A binding site built mostly from helices poses a particular chemical problem. The backbone has spent most of its hydrogen bonds on itself, so a partner must rely largely on side chains, matching their shapes and compensating for any polar group it takes out of water. Our example is the excreted virulence factor EspC from Nocardia, and its partner is a three-helix minibinder of 73 residues. All structures and binding effects described here come from computation, not from measurement.

The target sequence is: MSGSNALSVDIEGLRGAAATLRDGSATLRRQSRRVDDHAFGGSGEQAGRNYARQGSAVHSGFEHVADCLRNWGMALAATADVFDSAASEYQRLDRERAARISGG

The starting binder is: DKKKLKKLIKKALKALKKFLKGMKKKMKDDDDKEELKEAADKLVEALDALMEALGVSPSKRASLLKIIRSAAE

Co-folded model of the target and the binder:
């Protein structure tokens, strides 16, 4: 039981890293929504005709930040998917080898 | 087989750590784009090799890697 821990630590580590990445992705998505909410909420009420022209540049800046956070979140989730796939394949290979050793 | 997969996983984890560091740097200082771009290229390379070893189709690999590249822009 304890010995398998030394041999399979990478599998649990990979799944843990994937979970952490997914938590980070969710956090970034939440921050992206907060940026969008502030940009749109402020714009809708404060927009006068003059502010609308200058507000367009400000809205573009907030939209850029929100897009960046969203893209970062998507990148973390995609990486997590790859790590989960790698952990599953590594685990499959471990089970296959263990079956062979036990005489099959 | 298993050794190759473990090596590719280690490379991907290393590249991921650099990517996360680059992301945090860019959050603090938007001028620091080059570190994130360089780290993203390394992560793309490592994940592509890992996905290939896992048998992921070329079109699915391209889709996932595009997401990571976009994060560095």
């Amino acid at each position: 039981m304890s010995g398998s821990n030394a041999l399979s630590v990478d599998i649990e580590g990979l799944r843990g890293a994937a979970a952490t990445l997914r938590d980070g992705s969710a956090t970034l998505r939440r921050q992206s929504r907060r940026v969008d909410d502030h940009a749109f909420g402020g714009s809708g009420e404060q927009a006068g005709r003059n502010y609308a022209r200058q507000g367009s540049a400000v809205h573009s800046g907030f939209e850029h930040v929100a897009d960046c956070l969203r893209n970062w979140g998507m990148a973390l989730a995609a990486t997590a998917d790859v790590f989960d796939s790698a952990a599953s394949e590594y685990q499959r290979l471990d089970r296959e080898r263990a079956a062979r050793i036990s005489g099959g | 087989d298993k050794k190759k997969l473990k090596k590719l996983i280690k490379k991907a984890l290393k590249a991921l750590k650099k990517f996360l560091k680059g992301m945090k740097k860019k959050m603090k200082d938007d001028d620091d784009k080059e570190e994130l771009k360089e780290a993203a290229d390394k992560l793309v390379e490592a994940l592509d090799a890992l996905m290939e070893a896992l048998g992921v189709s070329p079109s699915k690999r391209a889709s996932l890697l595009k997401i990571i590249r976009s994060a560095a822009e």

Each mutant is made from the best design so far and compared with it. Mutated residues always belong to the binder, and the residues they touch belong to the target.

We begin with Lys2Tyr in helix 1. The lysine lies against the target's Tyr90 and Leu93 and forms a salt bridge with Asp94. The mutation is disfavored by the calculation, and lysine stays. Tyrosine hydrogen-bonds to Tyr90 and Asp94 and reaches Arg97, but these contacts perhaps fail to repay the loss of the charge pair and the accommodation of a large ring.

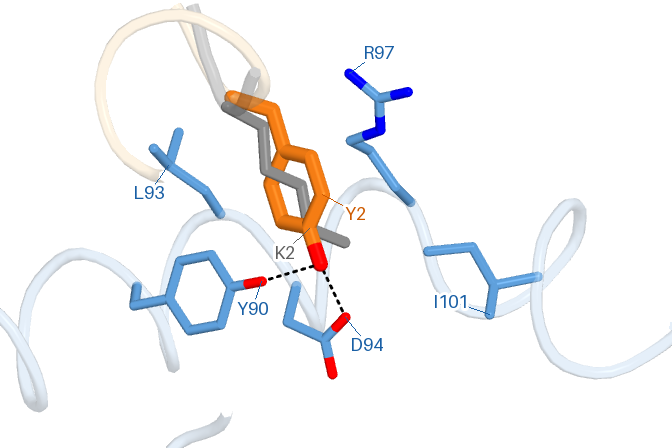
Lys2Tyr near Tyr90, Leu93, Asp94 and Arg97, with the old side chain gray, the new one orange and target residues blue. Only one of the repeated predictions is pictured each time, with dashes for its possible hydrogen bonds; the discussion ignores those that don't recur across predictions.

Leu5Phe + Ile67Leu alters both a leucine that rests on Glu89 and Tyr90 and a helix 3 isoleucine that rests on Met74 and Ala75. The pair is computed to be strongly unfavorable, and no reliable binding arrangement emerges. Both positions remain hydrophobic, so size or branching may be the trouble, though we cannot say at which.

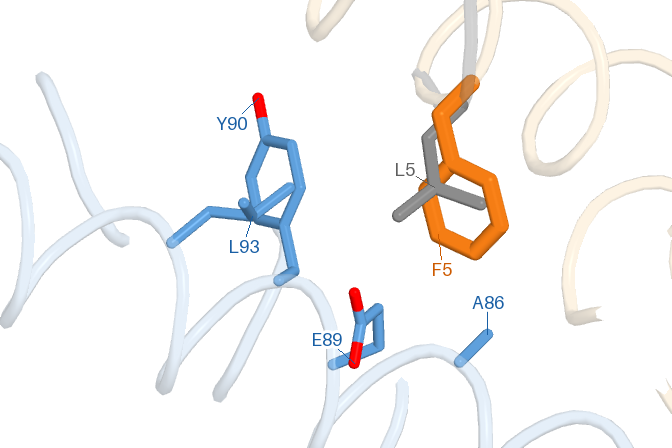
Leu5Phe overlaid on the earlier design's pose, beside Glu89 and Tyr90.

Ser70Arg replaces a helix 3 serine that only grazes Asn71. The calculation favors it, and this mutant becomes the best design so far. Arginine makes equally marginal contact, so the interface does not explain the gain. Its greater tendency to form helix may contribute.

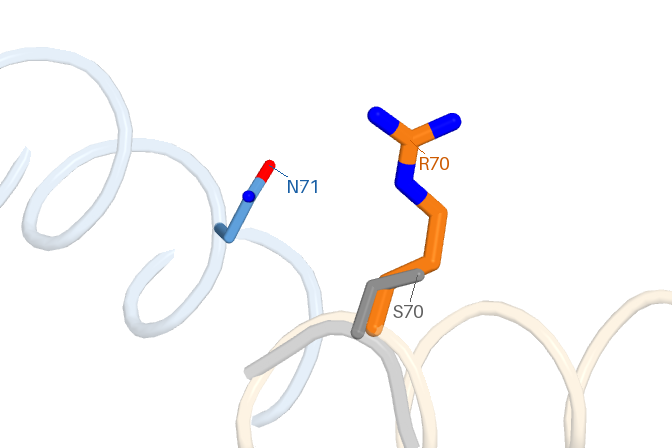
Ser70Arg beside the target's Asn71.

In helix 2, Leu43His changes a residue that just brushes Thr79. It is strongly disfavored, and the complex can no longer be modelled with confidence. With so little target contact, the leucine may matter mainly for the binder's own packing, which a polar ring could disturb.

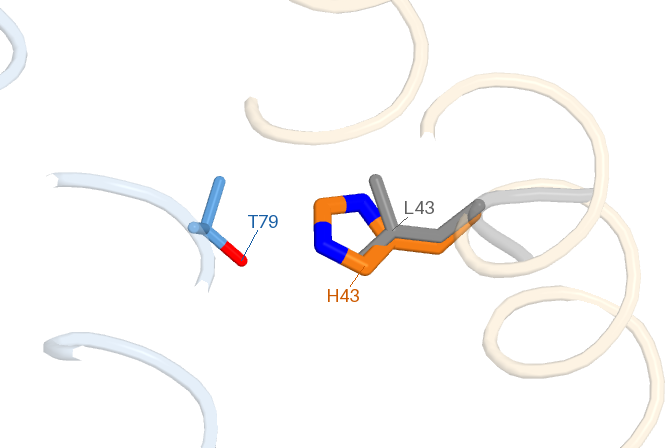
Leu43His overlaid on the earlier pose, near Thr79.

Lys26Gly + Met27Pro replaces neighboring helix 1 residues that both lean on Trp72. The result is computed to be highly unfavorable. Proline still meets the tryptophan, but glycine scarcely does, and the binder's Ile67 loses contact with Ala75. Glycine is flexible and proline lacks a backbone NH, so either could weaken the helix.

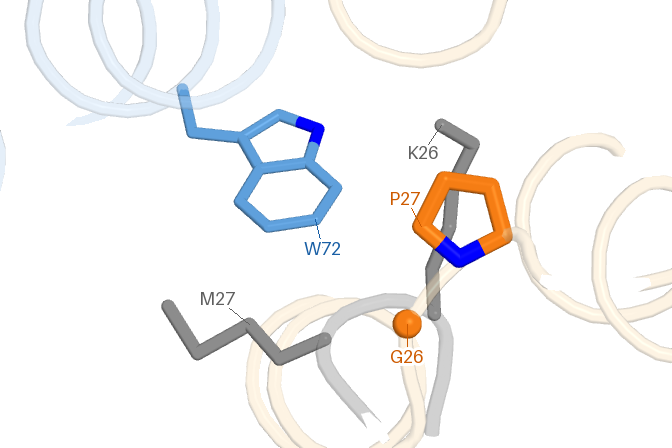
Lys26Gly + Met27Pro at Trp72, with the old binder overlaid on the new pose.

Next is Leu36Ile + Ile68Met, where the leucine contacts Trp72 and the isoleucine contacts Ala75. The calculation heavily disfavors the combination and finds no convincing pose. These substitutions look conservative, but each adds or removes a branch near the backbone, which could upset a close fit.

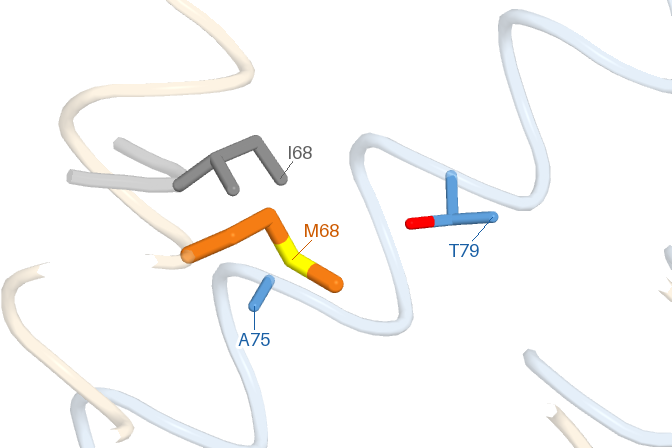
Ile68Met beside Ala75 and Thr79.

Lys2His returns to the lysine that pairs with Asp94 and touches Tyr90 and Leu93. This mutation is computed to be about neutral and is not carried forward. Histidine retains those neighbors and hydrogen-bonds to Asp94 and Arg97. The salt bridge therefore appears replaceable, and its loss alone cannot explain the tyrosine result. The smaller ring may simply suit this polar patch better.

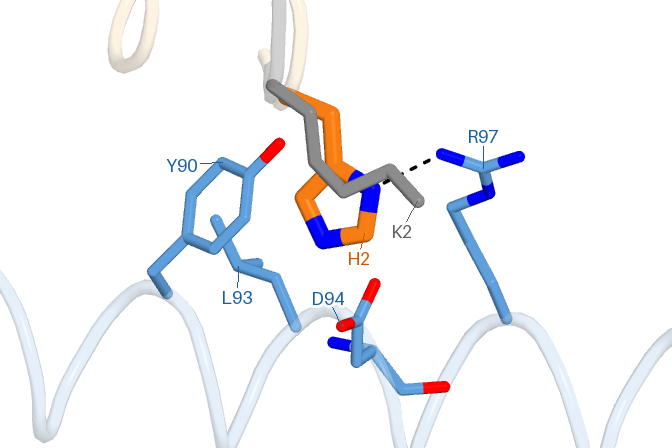
Lys2His among Tyr90, Leu93, Asp94 and Arg97.

Asp30Asn changes a loop aspartate that hydrogen-bonds to His64. It is disfavored by the calculation. Asparagine, although nearly the same shape, holds no lasting contact with the target. The likely reason is that a charged carboxylate accepts a hydrogen bond more strongly than a neutral amide.

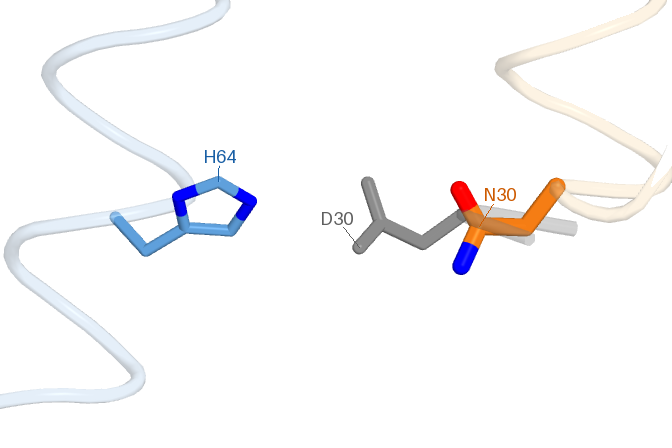
Asp30Asn near the target's His64.

Met23Arg + Leu43Ile combines a change to the methionine lying on Trp72 and Leu76 with one to the leucine at the edge of Thr79. The mutant is computed to be very unfavorable, with no dependable pose. Burying arginine's charge against nonpolar residues could be costly, but position 43 has already proved sensitive and may share the responsibility.

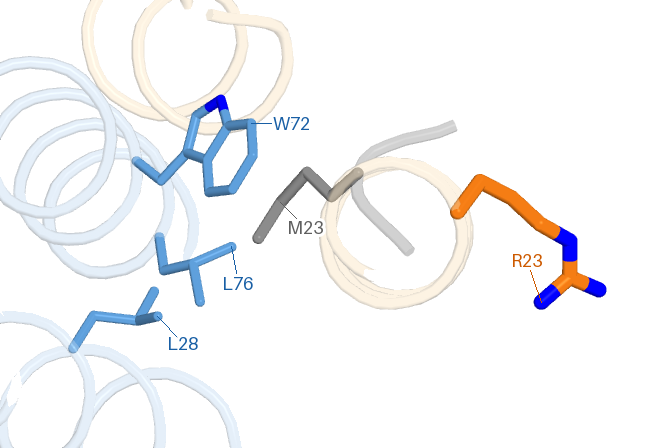
Met23Arg overlaid on the earlier pose, near Leu28, Trp72 and Leu76.

Leu47His acts on a helix 2 leucine that covers Thr79 and Val82. The calculation strongly disfavors it and cannot place the binder confidently. Histidine would probably have to shed water here without finding adequate partners for its ring nitrogens. Since the mutation stands alone, we can assign the loss to this position.

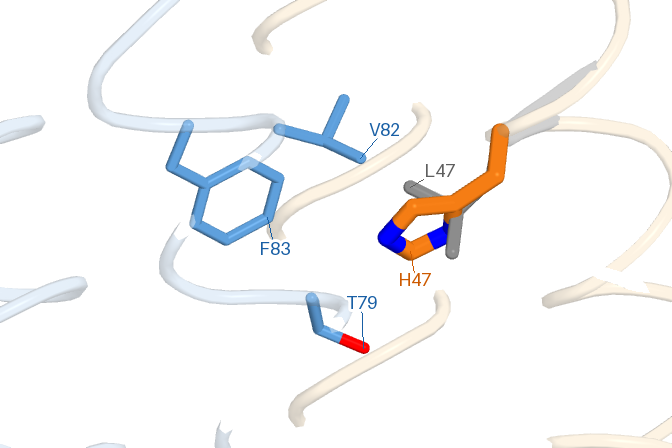
Leu47His overlaid on the earlier pose, facing Thr79, Val82 and Phe83.

In Lys26Leu + Leu50Met, the original lysine touches Trp72, while the leucine sits against Val82, Phe83 and Ala86. This pair is computed to be markedly unfavorable, leaving the binding arrangement uncertain. Flexible methionine may fill the site less well, or the lysine's charge may be missed. The two effects cannot be separated.

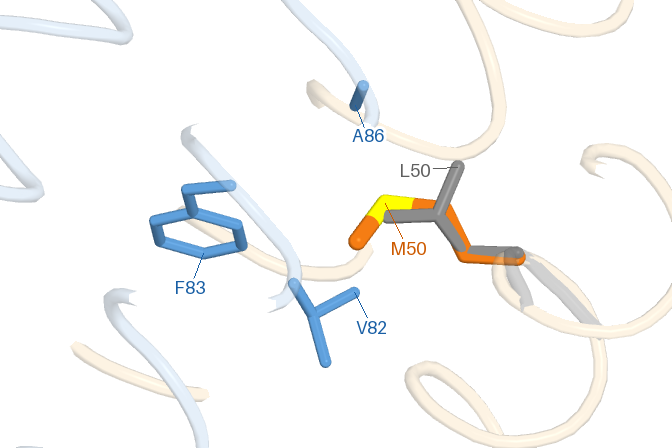
Leu50Met overlaid on the earlier pose, facing Val82, Phe83 and Ala86.

Leu50Phe + Leu54Ser changes that same leucine along with one a turn further on, which spans Ser85, Ala86 and Glu89. It is disfavored by a wide margin. Phenylalanine keeps the old contacts and reaches Leu14, while serine retains only Ala86. Elsewhere the binder's Met27 gains Leu69, but Leu5, Ile9 and Leu16 lose Glu89, Ala86 and Phe83, respectively. The larger ring may pry helix 1 away, and the small serine may leave a gap.

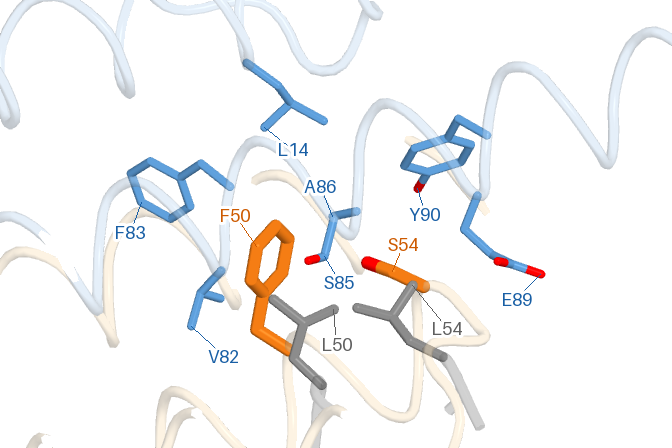
Leu50Phe + Leu54Ser near Leu14, Val82, Phe83, Ser85, Ala86 and Glu89.

Asp1Ser + Ser63Arg changes the N-terminal residue and a helix 3 serine, neither of which has a persistent target contact. The pair is computed to be favorable and joins Ser70Arg in the best design so far. The new residues also make no lasting contact, so the cause is unclear. Greater positive charge or a steadier helix might help, but neither mutation can be credited individually.

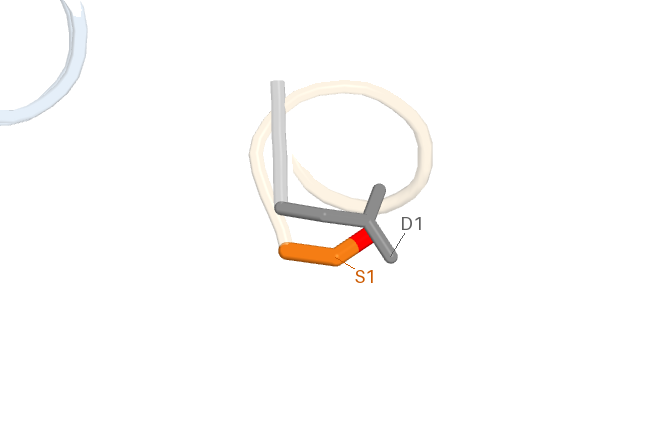
Asp1Ser, with no target residue close enough to be drawn.

Leu50Gln + Ala71Ile pairs a change over Val82, Phe83 and Ala86 with one to an alanine that touches Trp72 and hydrogen-bonds to it through the backbone. The calculation strongly disfavors this mutant, and no trustworthy pose results. Glutamine would bring an amide onto a nonpolar surface, while isoleucine could crowd the tryptophan.

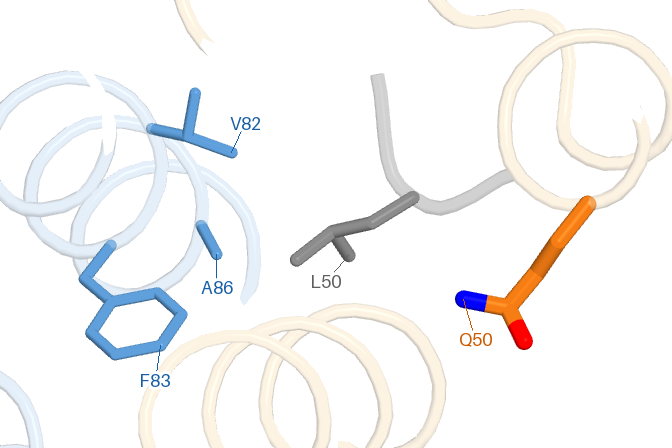
Leu50Gln overlaid on the earlier pose, beside Val82, Phe83 and Ala86.

Leu50His changes the leucine over Val82, Phe83 and Ala86 by itself. It too is computed to be highly unfavorable, without a reliable model of the complex. This isolates position 50 as sensitive. A need for both leucine's shape and its nonpolar character would fit all the substitutions tried here, although the others came with a second mutation.

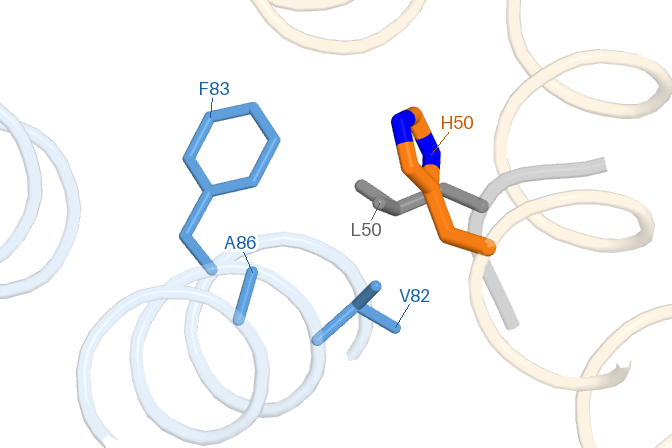
Leu50His overlaid on the earlier pose, against Val82, Phe83 and Ala86.

Leu16Val shortens a helix 1 side chain that contacts Leu21 and Phe83. The calculation is essentially indifferent, so leucine is retained. Valine keeps both contacts and adds Thr79, while the binder's Phe19 picks up Leu76. Small packing adjustments appear to make up for the missing carbon.

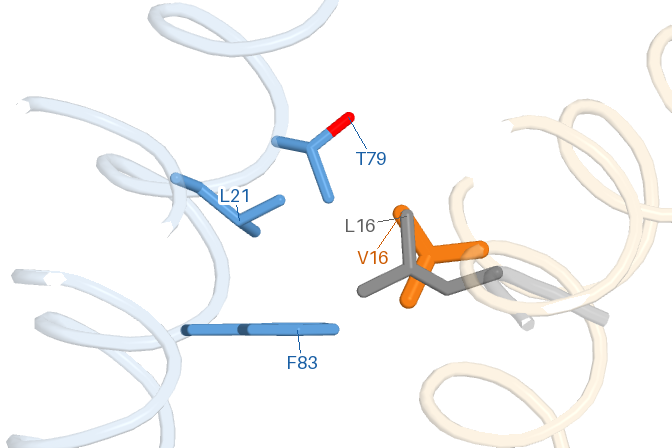
Leu16Val among Leu21, Thr79 and Phe83.

Ile9Phe + Leu13Met alters an isoleucine touching Val9, Leu14 and Ala86 and a leucine touching Phe83. The combination is strongly disfavored by the calculation, and the binder shifts on the target. Phenylalanine now meets Gly13 and Leu14, and methionine meets Thr20. The binder's Ala71 gains Asn71, but Lys2 loses Tyr90 and its Asp94 salt bridge, and Leu5 loses Glu89. The new side chains plausibly cannot fit the original arrangement and displace helix 1.

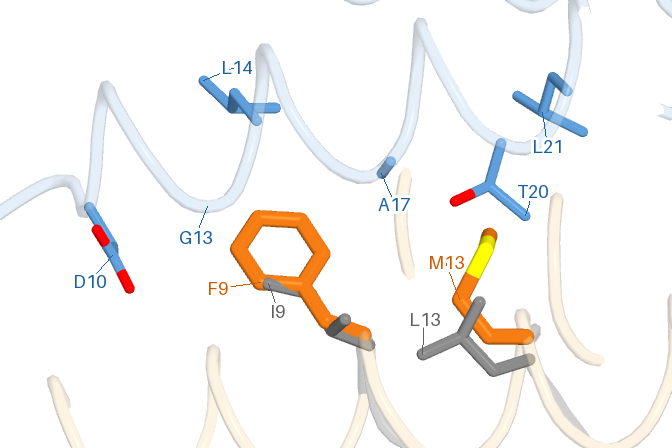
Ile9Phe + Leu13Met near Gly13, Leu14 and Thr20, with the old binder overlaid on the new pose.

The best design overall is Asp1Ser + Ser63Arg + Ser70Arg. It is strongly favored over the starting binder by the calculation, and its interface is predicted with confidence.

Its sequence is: SKKKLKKLIKKALKALKKFLKGMKKKMKDDDDKEELKEAADKLVEALDALMEALGVSPSKRARLLKIIRRAAE

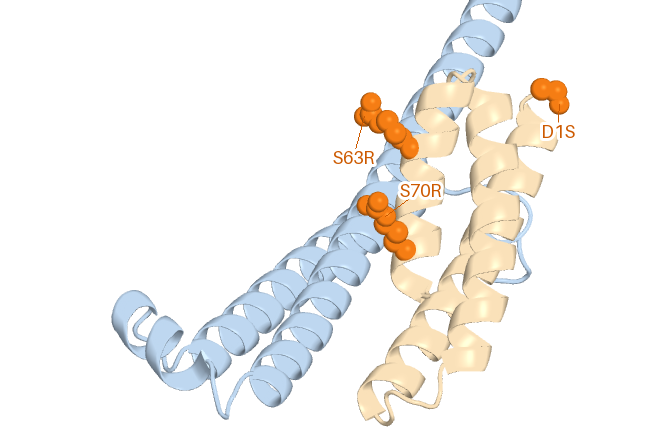
The final complex, with the target pale blue, the binder pale orange and the side chains that differ from the start as orange spheres.

What the predictions favor for this target is a closely fitted hydrophobic face. The binder's Leu47 and Leu50 cover the target's Thr79, Val82, Phe83 and Ala86, and the case for nonpolar side chains is most direct at these positions and at the supporting Leu43. Ile9, Leu13, Leu16 and Leu54 extend that surface, with valine also tolerated at position 16. The binder's Met23, Lys26, Met27, Leu36 and Ala71 gather around the target's Trp72, while Ile67 and Ile68 cover Ala75. Where these were changed it was in pairs, so their individual requirements remain uncertain.

At the polar edges, the predictions favor lysine or histidine over tyrosine at position 2, opposite Asp94, and aspartate over asparagine at position 30, near His64. They argue against histidine in the hydrophobic center and, more tentatively, against added bulk, altered branching or helix-breaking residues along the contact face. The computed gains all come from positions that hardly touch the target, with arginine at 70 and the combination of serine at 1 and arginine at 63 leaving the central packing intact.